Substitutions in a minibinder against ethanolamine-phosphate cytidylyltransferase

A tyrosine at the end of a helix, flanked by a glutamine and a serine, marks this site on ethanolamine-phosphate cytidylyltransferase from the Terrabacteria group. The sequence used may represent one domain of the enzyme. All structures were computed rather than measured, and each change in binding reflects how a structure prediction model scored that variant's interface.

Target sequence: MPETIVYADIVGDLFHAGHVSLLRTARSMGDQLIVGVHGDDDVALYKRLPVLTMAERIAVVEGCRYCDTVIPSAPLVITEEFLGQYSIDVVVHGDDIDDASLQHSYGVPLALGIMHLVPYSTVVSTTEIIHRITCRADLAV

Starting minibinder, 90 residues: DAVLEAIVRDFLASGRNAAINDGEPLEYRNAAGQTVIVPSIRLFRFKRSGRYQLNIGYRLASSSKVRFARSMLDRPPTARDLADLIRRAR

Backbone model:
């Protein structure tokens, strides 16, 4: 049976059940899962600066039972060179990505026929967690 | 080669299924006498098969193109296995 290396990238901020579900599904699609964790500057360009530091996010992702290794400061745009460098056979992302972002970041995996979108719609998000915290006056420190 | 020995030793001792070794590019000579620049070395362990994969990212000094070479083993790797992979890089 062929050995398969799966890749998924995430911000990994306020690591939650949604992250676990995504990584479990990705790991089930191969023999190893490499998880890319995006750098602060890249995330800030299209979202918000993460709540947790880069080091904190890496440490939490490395602790996930479905993660075999972490690539720090993962690229936003996946190239053929990146895929070859890490022997990546399958690329996985949650289905919560819009078409423009999908084409921009994952156009190469899409063209190679190795891109897989998986369900993400029923789990909590980092934005929801932040909203819950900020809406509770009893959590003020 | 002390660098290759350390890379393999640390991977095997770690118990993890993958190791990624990036840093200052290393320089070696292949079997044809060409200078090979190696910016990356990757090691993988496959639990189900008991096999290992060695992957190097490299370029010939005479070329701008980064290439990748792999070796599959039915046993734990040694530093010699990495050196042999680099020696065969073209």
């Amino acid at each position: 049976m062929p050995e398969t290396i799966v890749y998924a990238d995430i911000v990994g901020d306020l690591f939650h059940a949604g992250h676990v579900s995504l990584l479990r599904t990705a790991r089930s699609m191969g023999d190893q899962l490499i998880v890319g964790v995006h750098g602060d500057d890249d995330v800030a360009l299209y979202k918000r600066l993460p709540v947790l530091t880069m080091a904190e996010r890496i440490a939490v992702v490395e602790g996930c039972r479905y993660c075999d290794t972490v690539i720090p400061s993962a690229p936003l745009v996946i190239t053929e060179e990146f895929l070859g460098q890490y022997s990546i056979d399958v690329v996985v992302h949650g289905d919560d990505i819009d078409d423009a972002s999908l084409q921009h970041s994952y156009g190469v995996p899409l063209a190679l026929g190795i891109m897989h979108l998986v369900p993400y719609s029923t789990v909590v998000s980092t934005t929801e967690i932040i909203h819950r915290i900020t809406c509770r006056a009893d959590l003020a420190v | 080669d002390a660098v290759l020995e350390a890379i393999v030793r640390d991977f095997l001792a770690s118990g993890r299924n993958a190791a990624i070794n990036d840093g200052e590019p290393l320089e070696y000579r292949n079997a044809a006498g060409q200078t090979v620049i190696v910016p990356s070395i990757r090691l993988f362990r496959f639990k189900r098969s008991g096999r290992y994969q060695l992957n190097i990212g490299y370029r010939l000094a005479s070329s701008s193109k980064v290439r990748f070479a792999r070796s599959m083993l039915d046993r734990p790797p040694t530093a010699r296995d990495l050196a042999d992979l680099i020696r065969r890089a073209r």

In the starting model, binder residues I20 and R42 rested against that tyrosine, target Y86, and binder F68 covered the neighbouring part of the helix. Binder Q53 and N55 hydrogen-bonded to target S87, while binder F44 and F46 lay against target I5.

1. The first round combined R45->N + N55->L, and predicted binding was reduced. Binder R45, on strand 4, had made a backbone hydrogen bond to target Q32, and binder N55, on strand 5, had bonded to target S87. The variant could not be placed reliably on the target. Leucine has no polar group to replace the asparagine amide, which may have mattered, but the two substitutions were not separated.

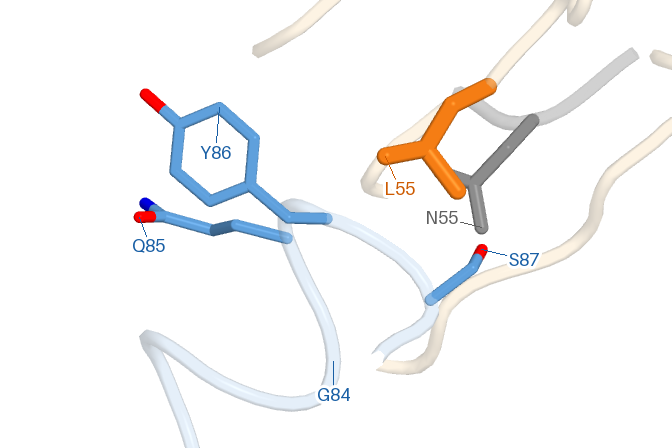
Binder substitution N55->L beside target G84, Q85, Y86 and S87, with the old side chain in gray, the new one in orange and target residues in blue. Dashes in these pictures mark polar contacts in a single prediction; only those that persist from model to model count as bonds in the text.

2. With N55->S alone, computed binding went down relative to the starting design. The binder's position became uncertain, so no replacement for the bond to target S87 could be identified. Serine can form hydrogen bonds but is shorter than asparagine, suggesting that polarity without sufficient reach was not enough.

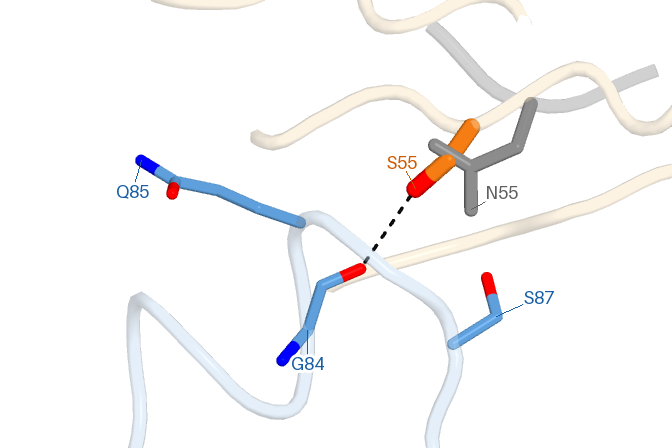
Binder N55->S with target G84, Q85 and S87.

3. The V66->Y variant was inferior to the starting design by the score. Binder V66 sat in a loop at the rim of the interface, just grazing target E81. A tyrosine might have crowded that rim or disturbed the loop, but the variant gave no dependable complex, and the faint original contact did not explain the loss.

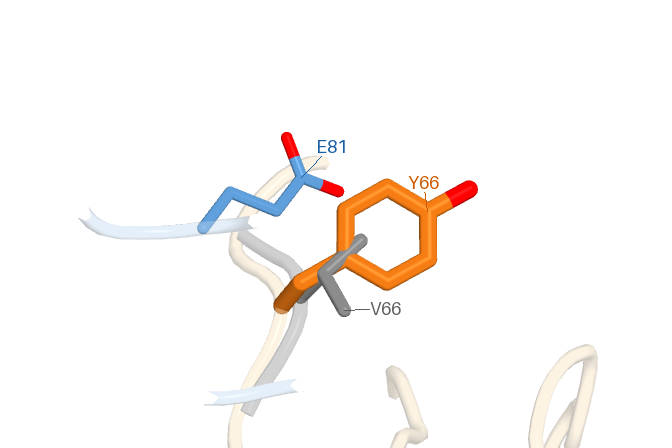
Binder V66->Y near target E81, with the variant superimposed on the starting pose.

4. N55->R was predicted to be damaging. Arginine put a long, charged side chain where a compact amide had bonded to target S87, and no clear binding mode emerged. Taken with the serine result, this suggested that the end of the target helix suited the particular length and bonding geometry of asparagine.

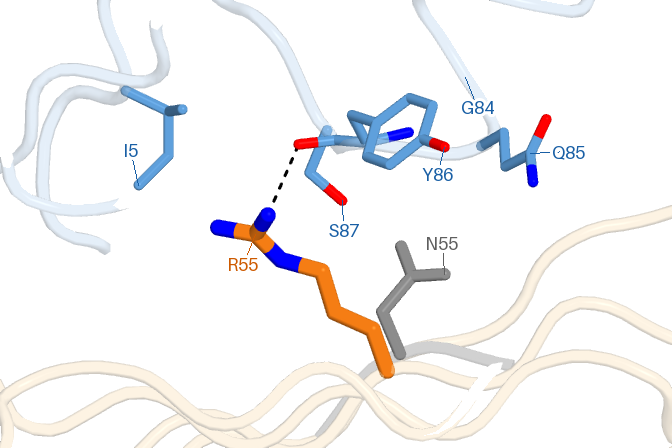
Binder N55->R among target I5, G84, Q85, Y86 and S87.

5. Computed binding went down with S49->I. In the starting design, this binder loop serine had hydrogen-bonded to target E3. Isoleucine cannot donate a side-chain hydrogen bond and would make a poor neighbour for a carboxylate. That was a plausible cause, although the variant's placement was too doubtful to confirm it.

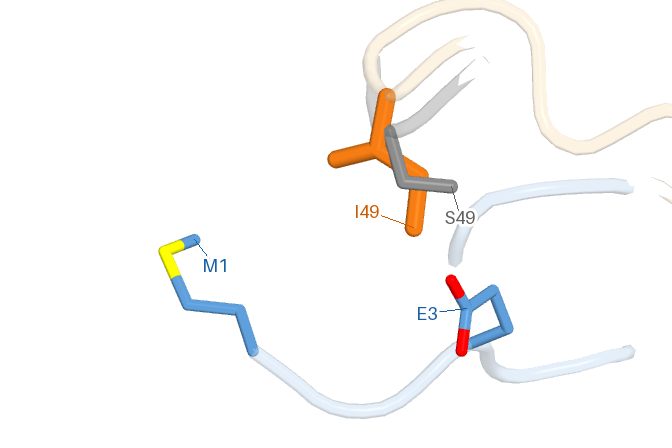
Binder S49->I near target M1 and E3, with the variant overlaid on the starting pose.

6. The pair R16->Q + R70->M was inferior by the score. Both binder arginines had made only marginal contact, loop residue R16 with target E62 and R70, on strand 6, with target S87. The new complex was poorly defined. Removing positive charge may have lessened attraction to this acidic target, though the effect could not be assigned to either position.

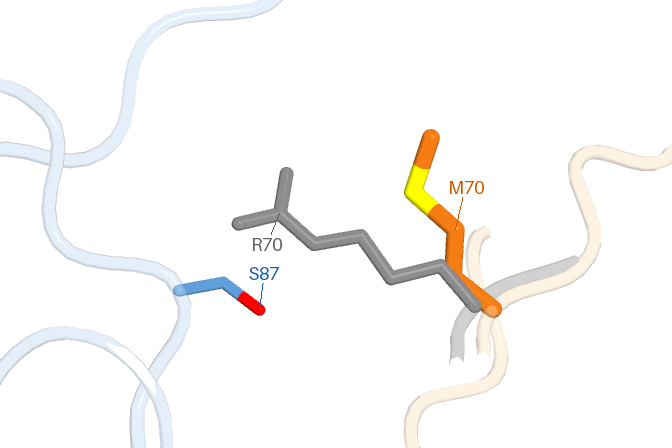
Binder R70->M beside target S87, with the variant superimposed on the starting pose.

7. G15->R left predicted binding essentially unchanged. Neither glycine nor arginine at this binder loop position made persistent contact with the target. The binder nevertheless shifted, losing the hydrogen bond from its N17 to target D68 and the packing of its A18 and I20 against target T69 and Y86, respectively. Those contacts therefore appeared dispensable. The substitution was not kept, and the starting design remained the current lead.

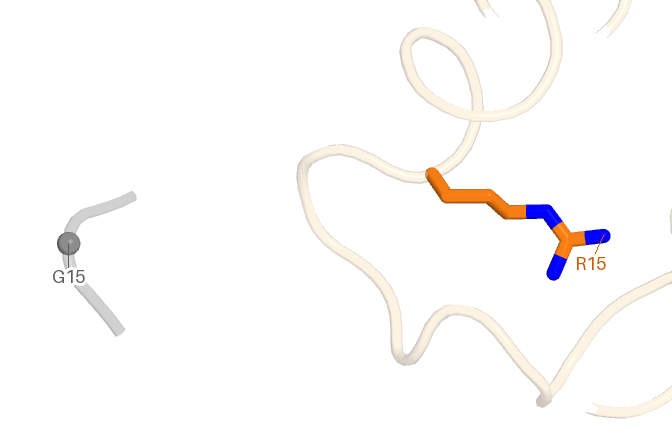
Binder G15->R, with the earlier binder overlaid on the new pose and no target residue near enough to draw.

8. With S40->H + Q53->T, predicted binding was reduced. Binder S40, on strand 4, had no lasting target partner, whereas binder Q53, on strand 5, had hydrogen-bonded to target S87. Threonine suits a strand but may have been too short to keep that bond. The added bulk of histidine was another possible cause, and the variant's uncertain orientation left both open.

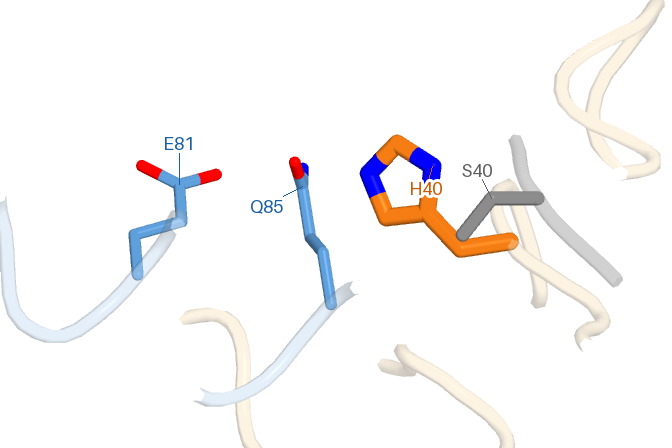
Binder S40->H with target E81 and Q85.

9. R70->L was predicted to be damaging. The binder arginine had only brushed target S87, and the leucine variant had no well-defined position on the target. So light a contact offered little explanation. As with methionine in round 6, a nonpolar residue had replaced a cation, hinting that charge or compatibility with water mattered here.

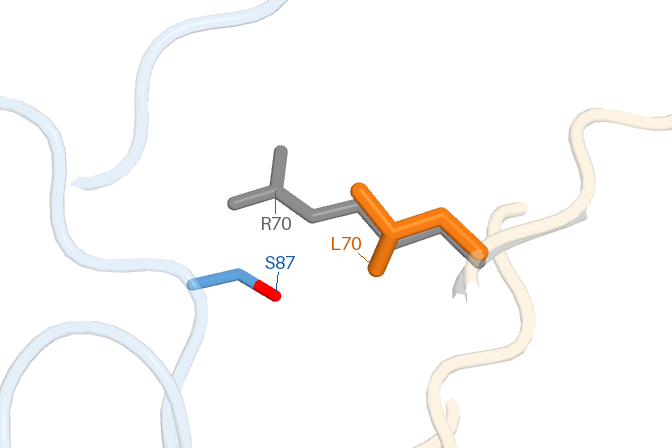
Binder R70->L near target S87, with the variant overlaid on the starting pose.

10. With N17->D + R51->H, computed binding went up sharply, and this variant became the current lead. Binder loop residue N17 had hydrogen-bonded to target D68 and made a backbone bond to target Q32. The binder now shifted, and its D17 lay against target T69 and bonded to the backbone of target V70, despite the like charge of target E62 nearby. On strand 5, binder R51 had rested on target E3, whereas H51 only skimmed target E3 and Q32. Elsewhere, binder R16 gained a salt bridge with target E62, binder R45 gained a backbone bond to target T69, and binder R42 exchanged its bond to the backbone of target Q85 for one to the side chain. Binder A18 and I20 lost their packing on target T69 and Y86. The gain probably reflected this wider rearrangement, and neither substitution could be credited alone.

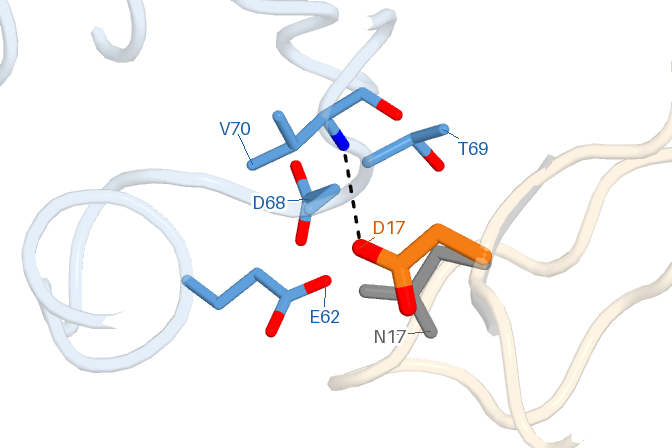
Binder N17->D with target E62, D68, T69 and V70, with the earlier binder superimposed on the new pose.

11. L26->I + M72->D was far inferior to the current lead by the score. Binder L26, on strand 2, had no consistent target contact, while binder M72, on strand 6, had leaned on target E3. No trustworthy complex was obtained. Aspartate would bring a negative charge toward that glutamate, making repulsion a reasonable explanation, though an effect of isoleucine on the binder's fold could not be excluded.

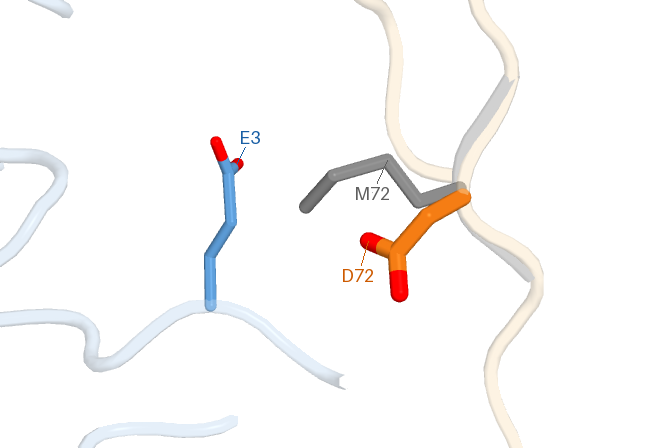
Binder M72->D beside target E3, with the variant overlaid on the preceding lead's pose.

12. R70->K improved predicted binding and was carried forward with D17 and H51 in the current lead. In the shifted pose, binder R70 had packed against target S87, which the lysine touched only lightly. No new interaction accounted for the gain. Lysine may have fitted more easily while preserving the charge that leucine and methionine lacked, although those residues had been tried in the starting design.

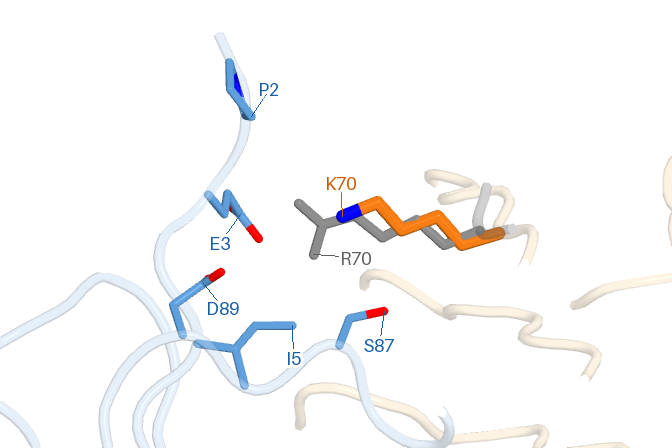
Binder R70->K with target P2, E3, I5, S87 and D89.

13. K47->G + N55->D greatly reduced predicted binding. In the current lead, binder loop residue K47 hydrogen-bonded to the backbone of target C67 and D68, and also met D68 through packing and a bond between the two main chains. Binder N55 lay against target Q85 and bonded to its backbone and to target S87. The variant could not be positioned with confidence. Glycine would remove side-chain contacts and loosen the loop, while aspartate would remove the amide's hydrogen-bond donor, so either might have been responsible.

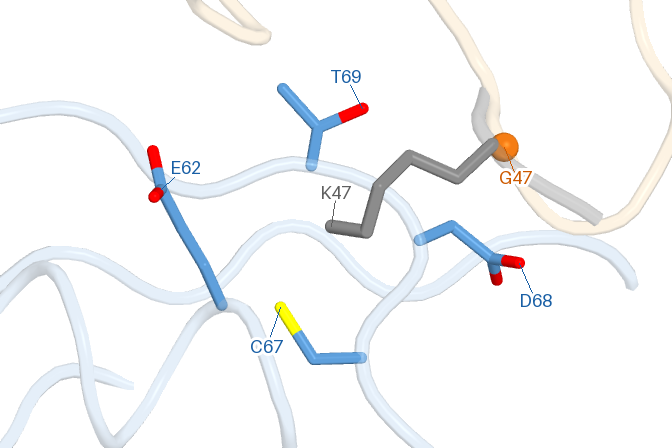
Binder K47->G near target E62, C67, D68 and T69, with the variant superimposed on the lead's pose.

14. A32->S + F68->A was predicted to be severely damaging. Binder A32 lay in a loop without stable target contact, but binder F68, on strand 6, had covered target E81, G84 and Q85. A glycine leaves a shallow patch on a helix where an aromatic ring can lie close. Losing that cover was the likelier cause, though the substitution was not tested alone and the variant's binding mode was unresolved.

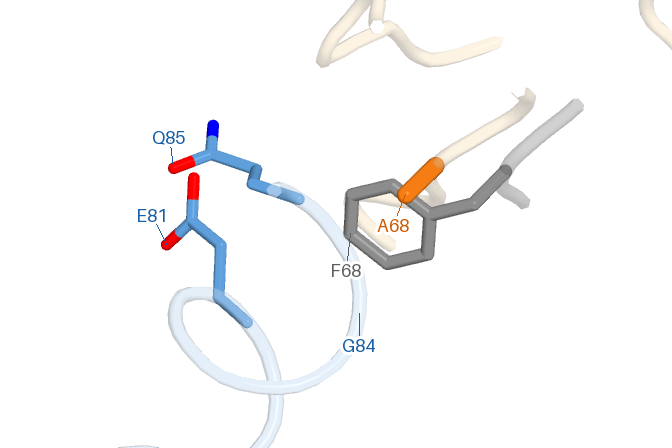
Binder F68->A facing target E81, G84 and Q85.

15. With N21->V, computed binding went down steeply. Neither residue at this position on binder strand 1 engaged the target consistently. Binder F44 gained packing against target I34, and binder M72 lost its contact with target E3. These modest changes did not explain so large a drop, which may have arisen indirectly through the binder's own structure.

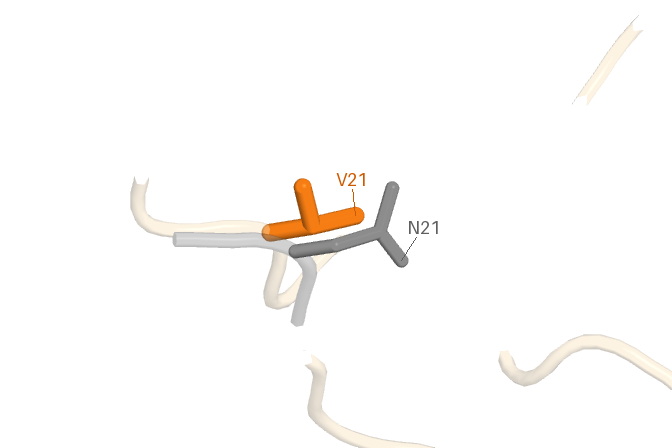
Binder N21->V, with no target residue close enough to be shown.

16. The R48->E variant was far inferior by the score. In the current lead, binder loop residue R48 formed a salt bridge with target D68, bonded to the backbone of target R65 and lay along target R27 despite their shared charge. Glutamate might have complemented R27, but no reliable complex resulted. The reversal probably cost both the salt bridge and the backbone bond while setting an acid against target D68.

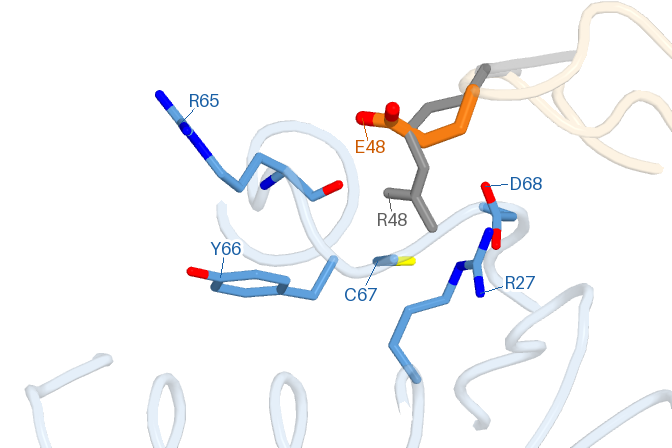
Binder R48->E with target R27, R65, Y66, C67 and D68.

17. Predicted binding was strongly reduced by R42->W + N55->L. Binder R42, on strand 4, had both packed against and hydrogen-bonded to target Q85 and Y86, while binder N55 had bonded to target Q85 and S87. The variant's placement was unreliable. The new residues offered hydrophobic surface but probably could not reproduce the polar network around the end of the helix. Their separate effects were unknown.

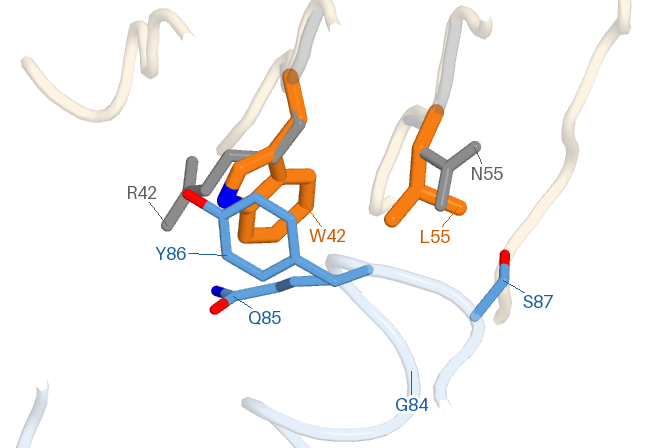
Binder R42->W + N55->L near target G84, Q85, Y86 and S87, with the variant overlaid on the lead's pose.

18. R16->L + R42->F was predicted to be highly damaging, and the current lead was retained. Leucine could not preserve the salt bridge from binder R16 to target E62, nor could phenylalanine supply the hydrogen bonds from binder R42 to target Q85 and Y86. No convincing arrangement was found. As in round 17, an aromatic ring appeared not to replace arginine, although position 42 was never changed alone.

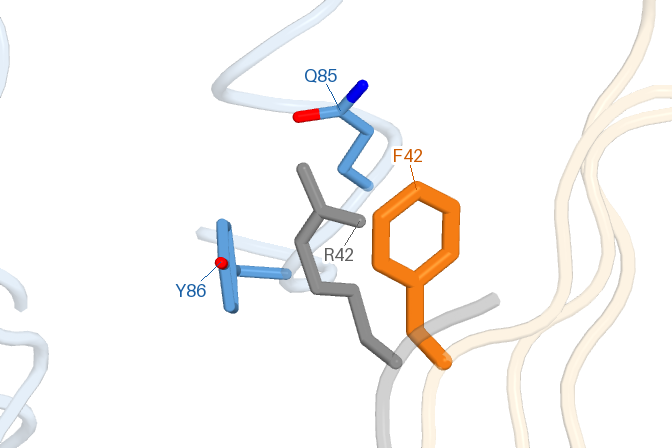
Binder R42->F beside target Q85 and Y86.

The best design overall was that of round 12, carrying N17->D + R51->H + R70->K. It was far superior to the starting design by the score, and its interface was predicted with confidence.

Final sequence: DAVLEAIVRDFLASGRDAAINDGEPLEYRNAAGQTVIVPSIRLFRFKRSGHYQLNIGYRLASSSKVRFAKSMLDRPPTARDLADLIRRAR

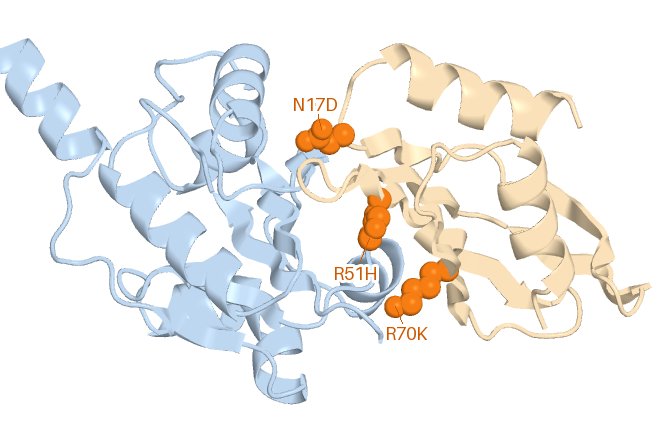
The whole final complex, with the target in pale blue, the binder in pale orange and side chains that differ from the start as orange spheres.

At the target helix, the predictions favored an aromatic ring beside a set of polar side chains. Binder F68 covered target E81, G84 and Q85, binder R42 engaged target Q85 and Y86, and the amides of binder Q53 and N55 bonded to target S87. Within this group, only the preference for asparagine at 55 was supported by single substitutions. Over the target strands, the model placed binder F44 against target T69 and binder F46 against target I5 and Q32, though neither ring was varied.

Around the target's acidic residues, the predictions favored basic binder loops, with R16 paired with target E62 and with K47 and R48 at target D68. Hydrogen bonds involving backbone, from binder D17 to target V70 and from binder R45 to target T69, completed this region. The preferred binder carried D17 together with H51, lysine at 70 and asparagine at 21, the last without any steady target contact.

By these predictions, a binder should avoid an acid at position 48 and a shorter or longer polar residue at 55. In the starting pose, isoleucine at 49, tyrosine at 66 and leucine at 70 were also disfavored. Paired substitutions argued more tentatively against placing an acid opposite target E3, removing the ring of binder F68, or trading the binder's hydrogen-bonding and salt-bridging side chains for hydrophobic ones.